Side-chain swaps in a minibinder against an RsbRD N-terminal domain protein

The target is an RsbT co-antagonist protein RsbRD N-terminal domain-containing protein from Desulfuromonadales, possibly just one domain of it.

Target sequence: MNKDNVLNVLEQSADKTQNFLAAWKRGVDFLGGHLFGPATTQEARDKDQLRPLRDQVEEVFARESGGEEQLLAAMVSFYDPAWGEELAARIDCYKSFCGLTFNLDHERVEVLCELLRNFEGWSEL

Starting binder, 87 residues: MELKDIAKMSKEEKRKLLAELLIKLEKDIKEKKKKAGKKNLANAIKVAKVYALEMGVDEEKVEKLLSGVSPERIIKIAKEILKDYEN

Predicted structure:
């Protein structure tokens, strides 16, 4: 029945929301909370409270600090695909989906896998 | 709009309201109208809460499932509710 379908969507969607948020928080903890806001990972109740902060993210790529730019660009792409693509192009990291994880350790790969598995879009209000 | 106002509506009135809210919410997102979008989001959530309560879901579970629901999530839920209202 259609009512059973609505209940399934309600429950499945709640699970995906929590799983995406948990993975997002792990990524934020790896990269540094100063790059995301306005909340902290302890305070945040939804992903919109942990948005990539443009000025802070751009500073990382301007410094050429290395190490975390691949994960950061990948995470930004969930929030703003065009911005994430631009960041990835600057550092000549991955140019295709198959290269997304080439230089990432297991823990960071797990973050990206969970983000992909649970992503339902990012509609900023 | 309050939950009690929505609860008094007929099935057809709720269907029309939800369909209108969905169209407005999707437009607000595309046009980045944050204030209007937040209002329409809140109202869409309220319609979904009334729907779940009418299905017999207890209030505590309704709040757990629908509190803080994102725009992309409520759009998905609203589309399923609209399918049910059409039958």
């Amino acid at each position: 029945m259609n009512k059973d379908n609505v209940l399934n969507v309600l429950e499945q969607s709640a699970d995906k929301t929590q799983n995406f948020l948990a993975a997002w928080k792990r990524g934020v903890d790896f990269l540094g909370g100063h790059l995301f806001g306005p909340a902290t990972t302890q305070e945040a109740r939804d992903k919109d409270q942990l948005r990539p902060l443009r000025d802070q993210v751009e500073e990382v790529f301007a410094r050429e600090s290395g190490g975390e730019e691949q994960l950061l660009a990948a995470m930004v792409s969930f929030y703003d695909p065009a911005w994430g693509e631009e960041l990835a192009a600057r550092i000549d990291c991955y140019k295709s989906f198959c290269g997304l994880t080439f230089n990432l350790d297991h823990e960071r790969v797990e973050v990206l896998c969970e983000l992909l598995r649970n992503f339902e879009g990012w509609s900023e209000l | 709009m309050e939950l009690k106002d929505i609860a008094k509506m007929s099935k057809e009135e709720k269907r029309k309201l939800l369909a209108e809210l969905l169209i407005k919410l999707e437009k607000d997102i595309k046009e980045k109208k944050k204030k209007a979008g937040k209002k329409n989001l809140a109202n869409a959530i309220k319609v979904a809460k009334v729907y779940a309560l009418e299905m017999g879901v207890d209030e505590e579970k309704v709040e757990k499932l629908l509190s803080g629901v994102s725009p992309e999530r409520i759009i998905k839920i609203a589309k399923e509710i609209l399918k049910d209202y059409e039958n």

The site has two main parts. Near the target's N-terminus, a helical stretch offers hydrophobic V6, L7, V9 and L10 among polar neighbours. At the target's C-terminus, a loop runs through E120 and S123 to L125. Below, target residues are always labelled as such, and all others belong to the binder.

Nothing here is measured in a lab: structures and outcomes alike are computed predictions. Each variant is built on the current lead, the best design so far.

1. G37→A vs. the starting design: weaker predicted binding. G37, in helix 3, grazes target L125, and the alanine version cannot be placed reliably on the target. There may be little room for an added methyl group. The start remains the current lead.

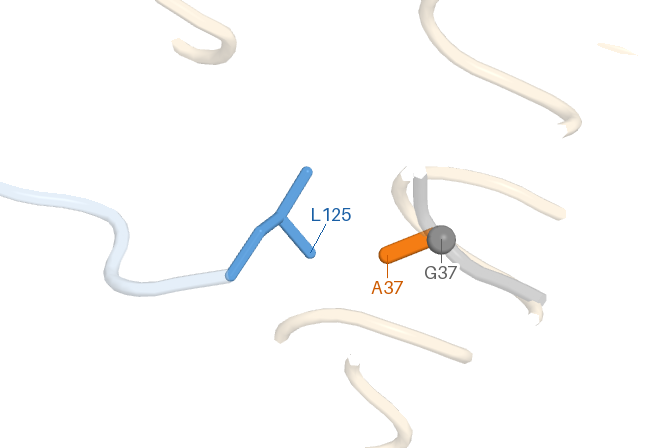
G37→A near target L125, overlaid on the earlier pose, with the old residue gray, the new one orange and the target blue. The close-ups each come from a single predicted structure, whose polar contacts are dashed; a bond that most other predictions lack is treated as absent in the text.

2. Were the binder to take on L41→Y and V69→I, the predicted result would be improved binding. In helix 3, L41 rests against target L125, which tyrosine only brushes. Loop residue V69 has no steady contact, while the longer isoleucine just reaches target S13 and T17. R73 also gains packing against target E120. Neither swap can be credited alone, and both carry forward.

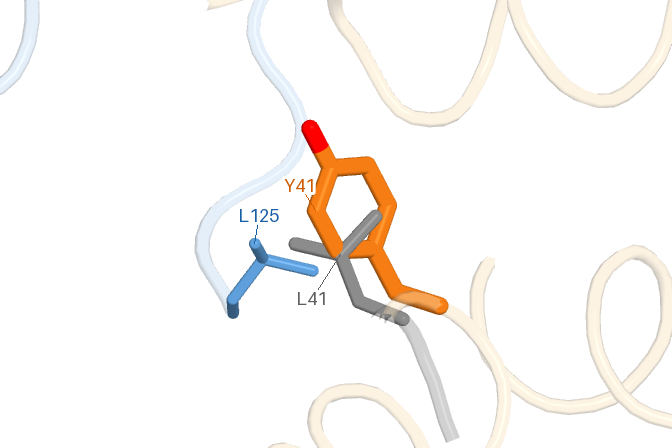
L41→Y beside target L125.

3. If the binder is given Y41→L and Y51→E, it is expected to bind far worse. The first swap restores leucine near target L125. The second replaces a helix 3 ring lying on target V6 with a charge, plausibly a poor partner for valine, though no dependable complex emerges to confirm that.

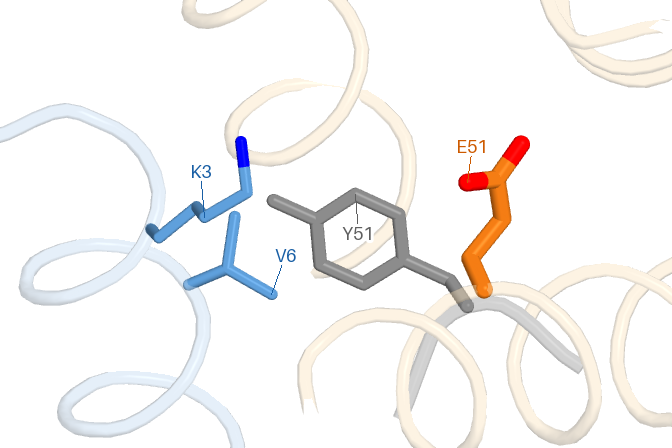
Y51→E near target K3 and V6, overlaid on the earlier pose.

4. The K38→R variant shows sharply reduced binding in the prediction. K38, in helix 3, lies against target L125, and with arginine the binding position becomes uncertain. Charge is conserved, so the broader guanidinium group may simply fit less well.

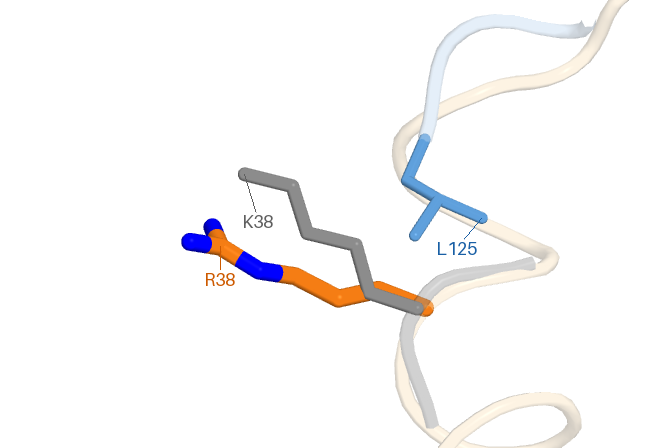
K38→R near target L125, overlaid on the earlier pose.

5. I69→S with R73→Y vs. the current lead: far weaker, as modelled. I69 skims target S13 and T17. R73, in helix 5, leans on target S13 and K16 and forms a salt bridge with target E120. The variant gives up both hydrophobic bulk and that charge, and without a trustworthy structure the costs cannot be separated.

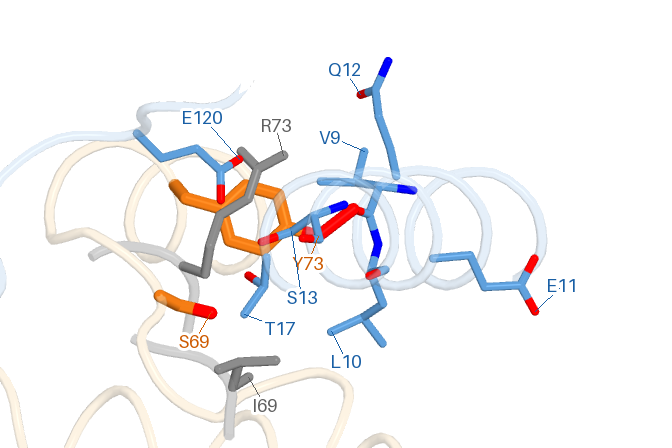
R73→Y and I69→S with target L10, S13, T17 and E120.

6. Were the binder to take on Y51→F and E72→D, the computed result would be a large loss of binding, with no settled arrangement. Y51 covers target V6, while E72, in helix 5, hydrogen-bonds to target S123, including its backbone. Aspartate may fall short of those bonds, but the missing tyrosine hydroxyl could also matter.

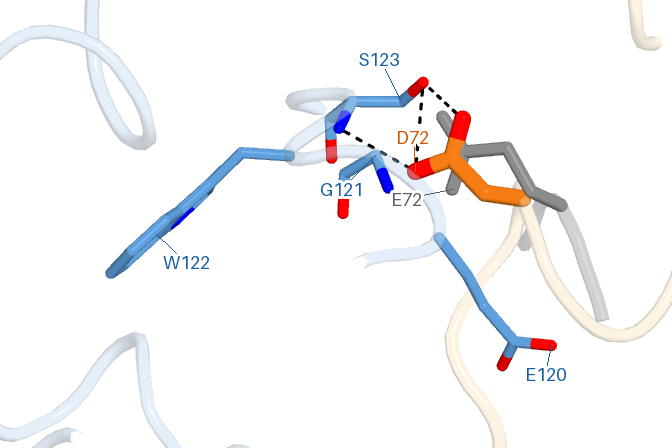
E72→D beside target E120, G121, W122 and S123.

7. Given L65→V and D84→E, the binder is predicted to bind much worse. L65, in helix 4, sits against target L10 and E11. D84, in helix 5, touches target N2 and pairs with target K3. Both swaps keep the chemistry but alter reach, and the modelled complex is too uncertain to show which hurts.

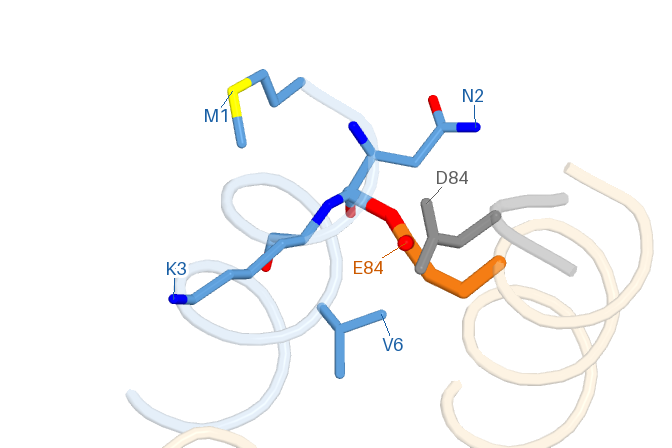
D84→E with target M1, N2, K3 and V6.

8. The R73→K plus D84→S variant shows greatly reduced predicted binding and no reliable placement. The original residues form salt bridges with target E120 and K3, respectively. Lysine keeps the charge without arginine's flat hydrogen-bonding head, and serine drops the charge. Either could contribute.

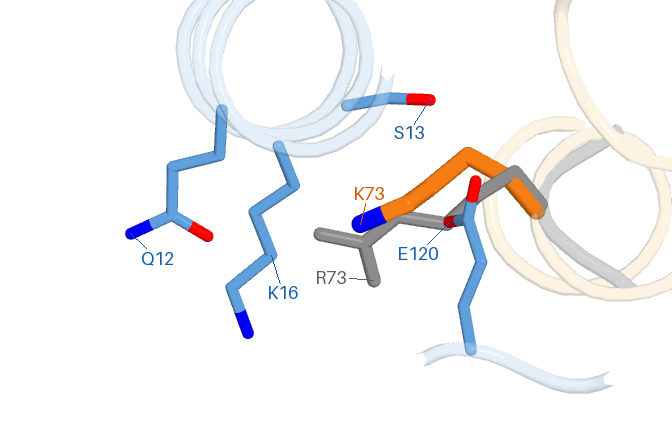
R73→K near target Q12, S13, K16 and E120, overlaid on the earlier pose.

9. E72→K with R73→Y vs. the current lead: much weaker computed binding. These neighbours hold the target's C-terminal loop at S123 and E120. Lysine cannot accept hydrogen bonds as glutamate does, and tyrosine lacks arginine's charge, which may explain why no convincing complex appears.

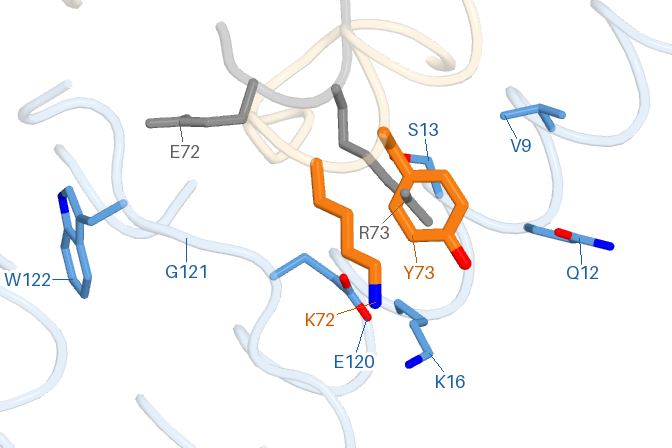
R73→Y and E72→K with target S13, K16, E120, G121 and W122.

10. Were the binder to take on E80→N and N87→T, a large loss of binding would be expected. E80, in helix 5, lies across target V6 and V9, while terminal N87 just meets target N2. Asparagine may cover the valines poorly, but the variant's geometry is unresolved and neither swap is isolated.

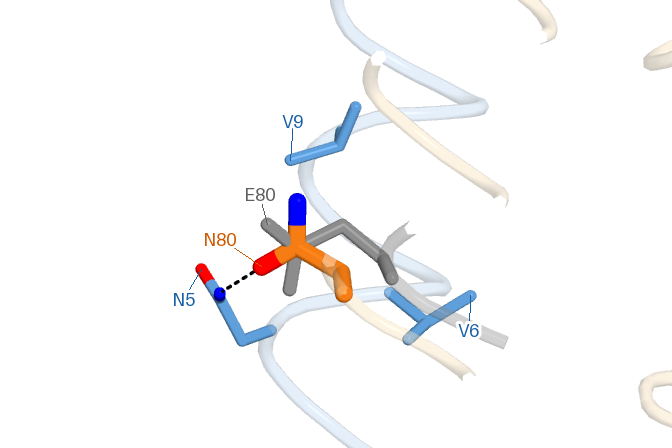
E80→N beside target N5, V6 and V9.

11. If the binder is given R73→I and E80→M, it is predicted to bind about the same. Isoleucine keeps packing against target S13 and E120 without the salt bridge, and no longer puts a positive charge near target K16. Methionine covers target N5, V6 and V9. Elsewhere, I77 picks up target V9, while E72 loses its packing with target E120 and I81 with target V6. Gains and losses may cancel, but the salt bridge is evidently dispensable in this pairing. Neither swap is kept.

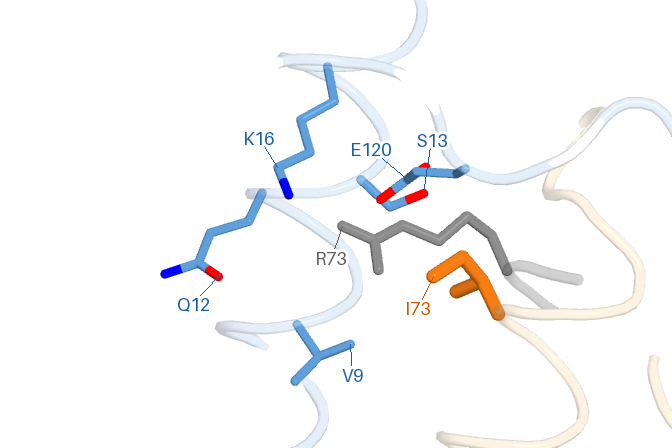
R73→I with target V9, S13, K16 and E120.

12. The G68→E plus E80→A variant shows much poorer modelled binding, with no well-defined complex. G68, in helix 4, sits lightly against target T17. Glutamate adds bulk and charge there, while alanine removes most of the side chain covering target V6 and V9. Both are plausible costs.

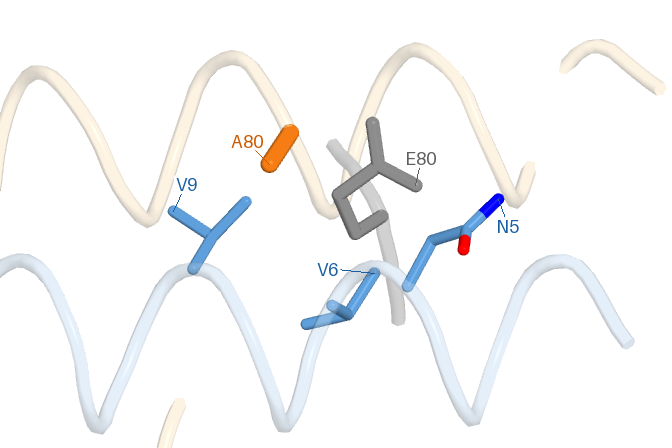
E80→A beside target N5, V6 and V9.

13. G68→K vs. the current lead: weaker in the prediction. Glycine's light touch on target T17 goes, and lysine finds no steady partner. K34 also loses a salt bridge to target E124, and E80 leaves target V9, suggesting that the disturbance spreads across the interface.

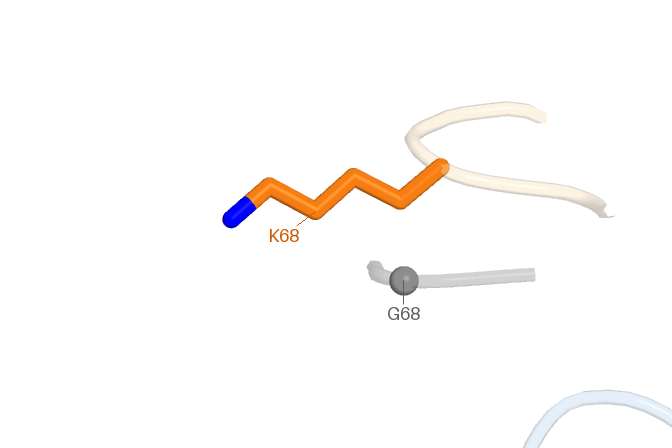
Close-up of G68→K.

14. Were the binder to take on L65→I, predicted binding would fall steeply. Leucine fits against target L10 and E11, whereas its isomer yields no credible docking. With size unchanged, the likely issue is branching next to the backbone, a feature shared by the valine in variant 7.

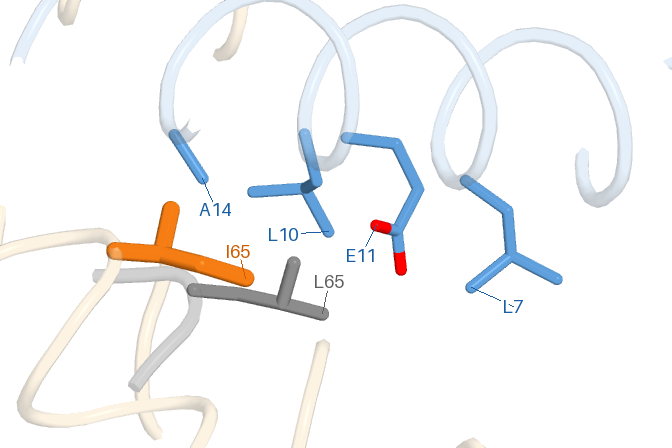
L65→I with target L7, L10, E11 and A14.

15. Given I69→R, the binder is expected to bind far worse. Isoleucine only grazes target S13 and T17, yet arginine leaves the whole placement in doubt. A long, charged side chain may be hard to accommodate where this loop meets the target helix.

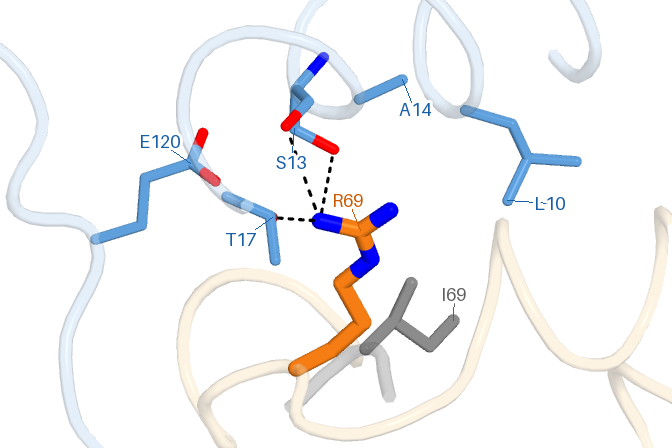
I69→R with target L10, S13, A14, T17 and E120.

16. The G68→K plus D84→A variant shows improved predicted binding. K68 now meets target Q18 through packing and a backbone hydrogen bond, while A84 lets go of target N2 and K3. The binder shifts: M55 and V57 gain target V6, and I69 gains target L10. In exchange, M55 leaves target K3, L66 leaves target L10, and K61 loses its salt bridge to target E11. Since G68→K alone ranks worse, D84→A makes the difference in this background, perhaps by freeing the binder to resettle. Both swaps carry forward.

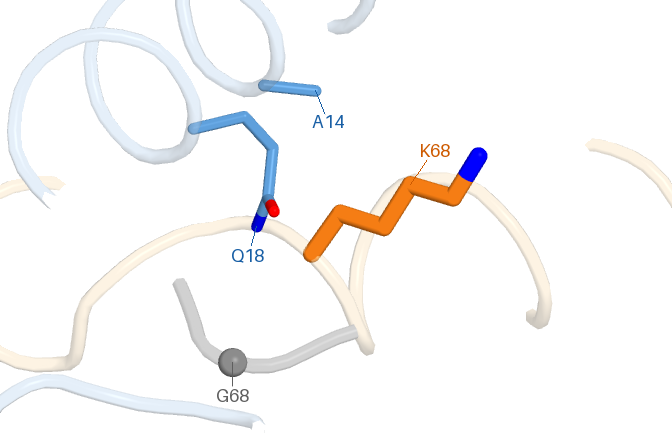
G68→K beside target A14 and Q18.

17. Y41→L vs. the current lead: far stronger, as computed. Tyrosine has no steady target contact by now, and leucine restores packing against target L125. A compact aliphatic side chain seems to suit that partner better. This hints that V69→I drives the gain in variant 2, although the background differs. Leucine is kept.

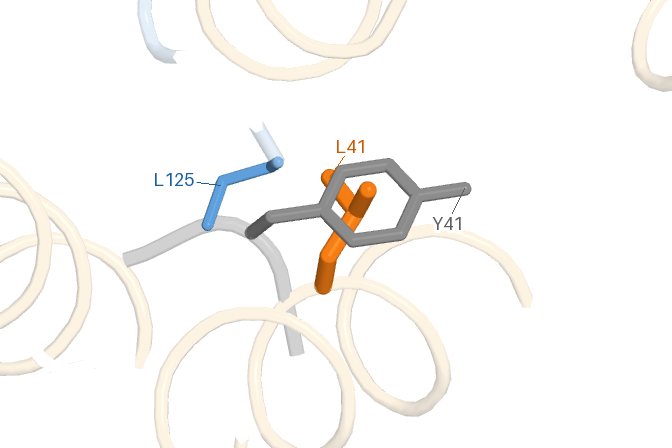
Y41→L beside target L125.

18. Were the binder to take on I29→F, the modelled result would be a large loss of binding. I29, in helix 2, nestles against target S123 and L125, while phenylalanine makes no lasting contact. The ring probably cannot fit the same space, so extra hydrophobic area buys nothing.

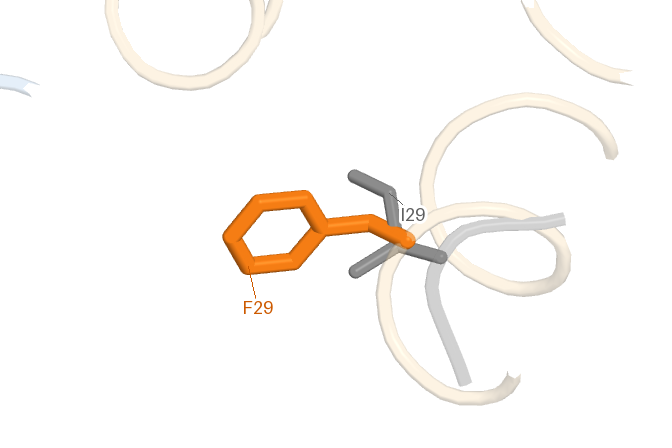
I29→F, with the old binder overlaid on the new pose.

19. If the binder is given A52→L and I69→S, it is predicted to bind much worse. In helix 3, A52 brushes target V6 and L10, and leucine presses more fully on the latter. Serine, however, loses isoleucine's hold on target L10, S13 and A14. The binder moves, taking K38 and L41 off target L125 and I29 off target S123. New contacts, including a salt bridge from K68 to target D46, apparently do not compensate. Either swap could drive the move, and neither is kept.

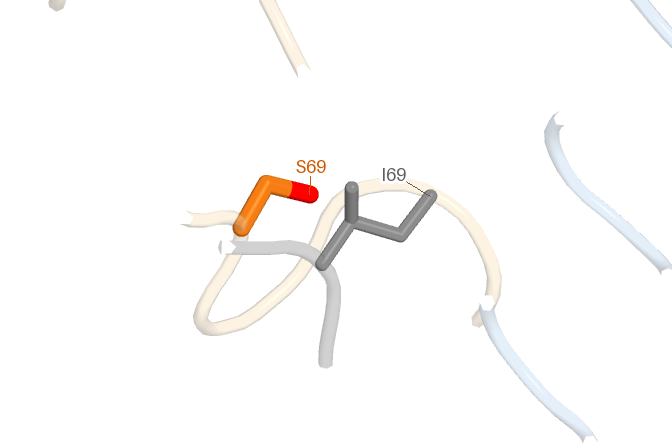
I69→S, with the old binder overlaid on the new pose.

The best design overall is variant 17, which differs from the start by G68→K, V69→I and D84→A. Its predicted binding is far better than the start's, and its interface is modelled with confidence.

Final binder: MELKDIAKMSKEEKRKLLAELLIKLEKDIKEKKKKAGKKNLANAIKVAKVYALEMGVDEEKVEKLLSKISPERIIKIAKEILKAYEN

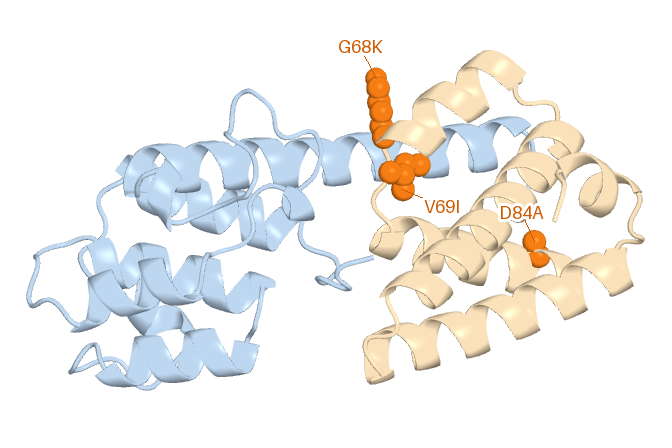
The final complex, with the target pale blue, the binder pale orange and side chains that differ from the start as orange spheres.

So what does this target want? The predictions favor a binder that holds both parts of the site. Around target L125, they favor close-fitting aliphatic surfaces from I29, K38, L41 and P71, with glycine at 37. Glutamate at 72 supplies hydrogen bonds to target S123 and a salt bridge to target K47. R73 and K76 pair with target E120, though isoleucine at 73 is tolerated alongside methionine at 80.

Along the target's N-terminal helical stretch, they favor hydrophobic cover: Y51, M55 and V57 on target V6, I77 on target V9, and L65 and I69 on target L10. Lysine at 68 is favored only in company with alanine at 84.

The clearest things to avoid are aromatic rings at 29 or 41, arginine at 38 or 69, and isoleucine at 65. Serine at 69, a charge at 51, replacements for E72 and short side chains at 80 also look unfavorable, but that evidence comes only from paired swaps. Even conservative swaps can carry large predicted costs here, so match side-chain shape as carefully as chemistry.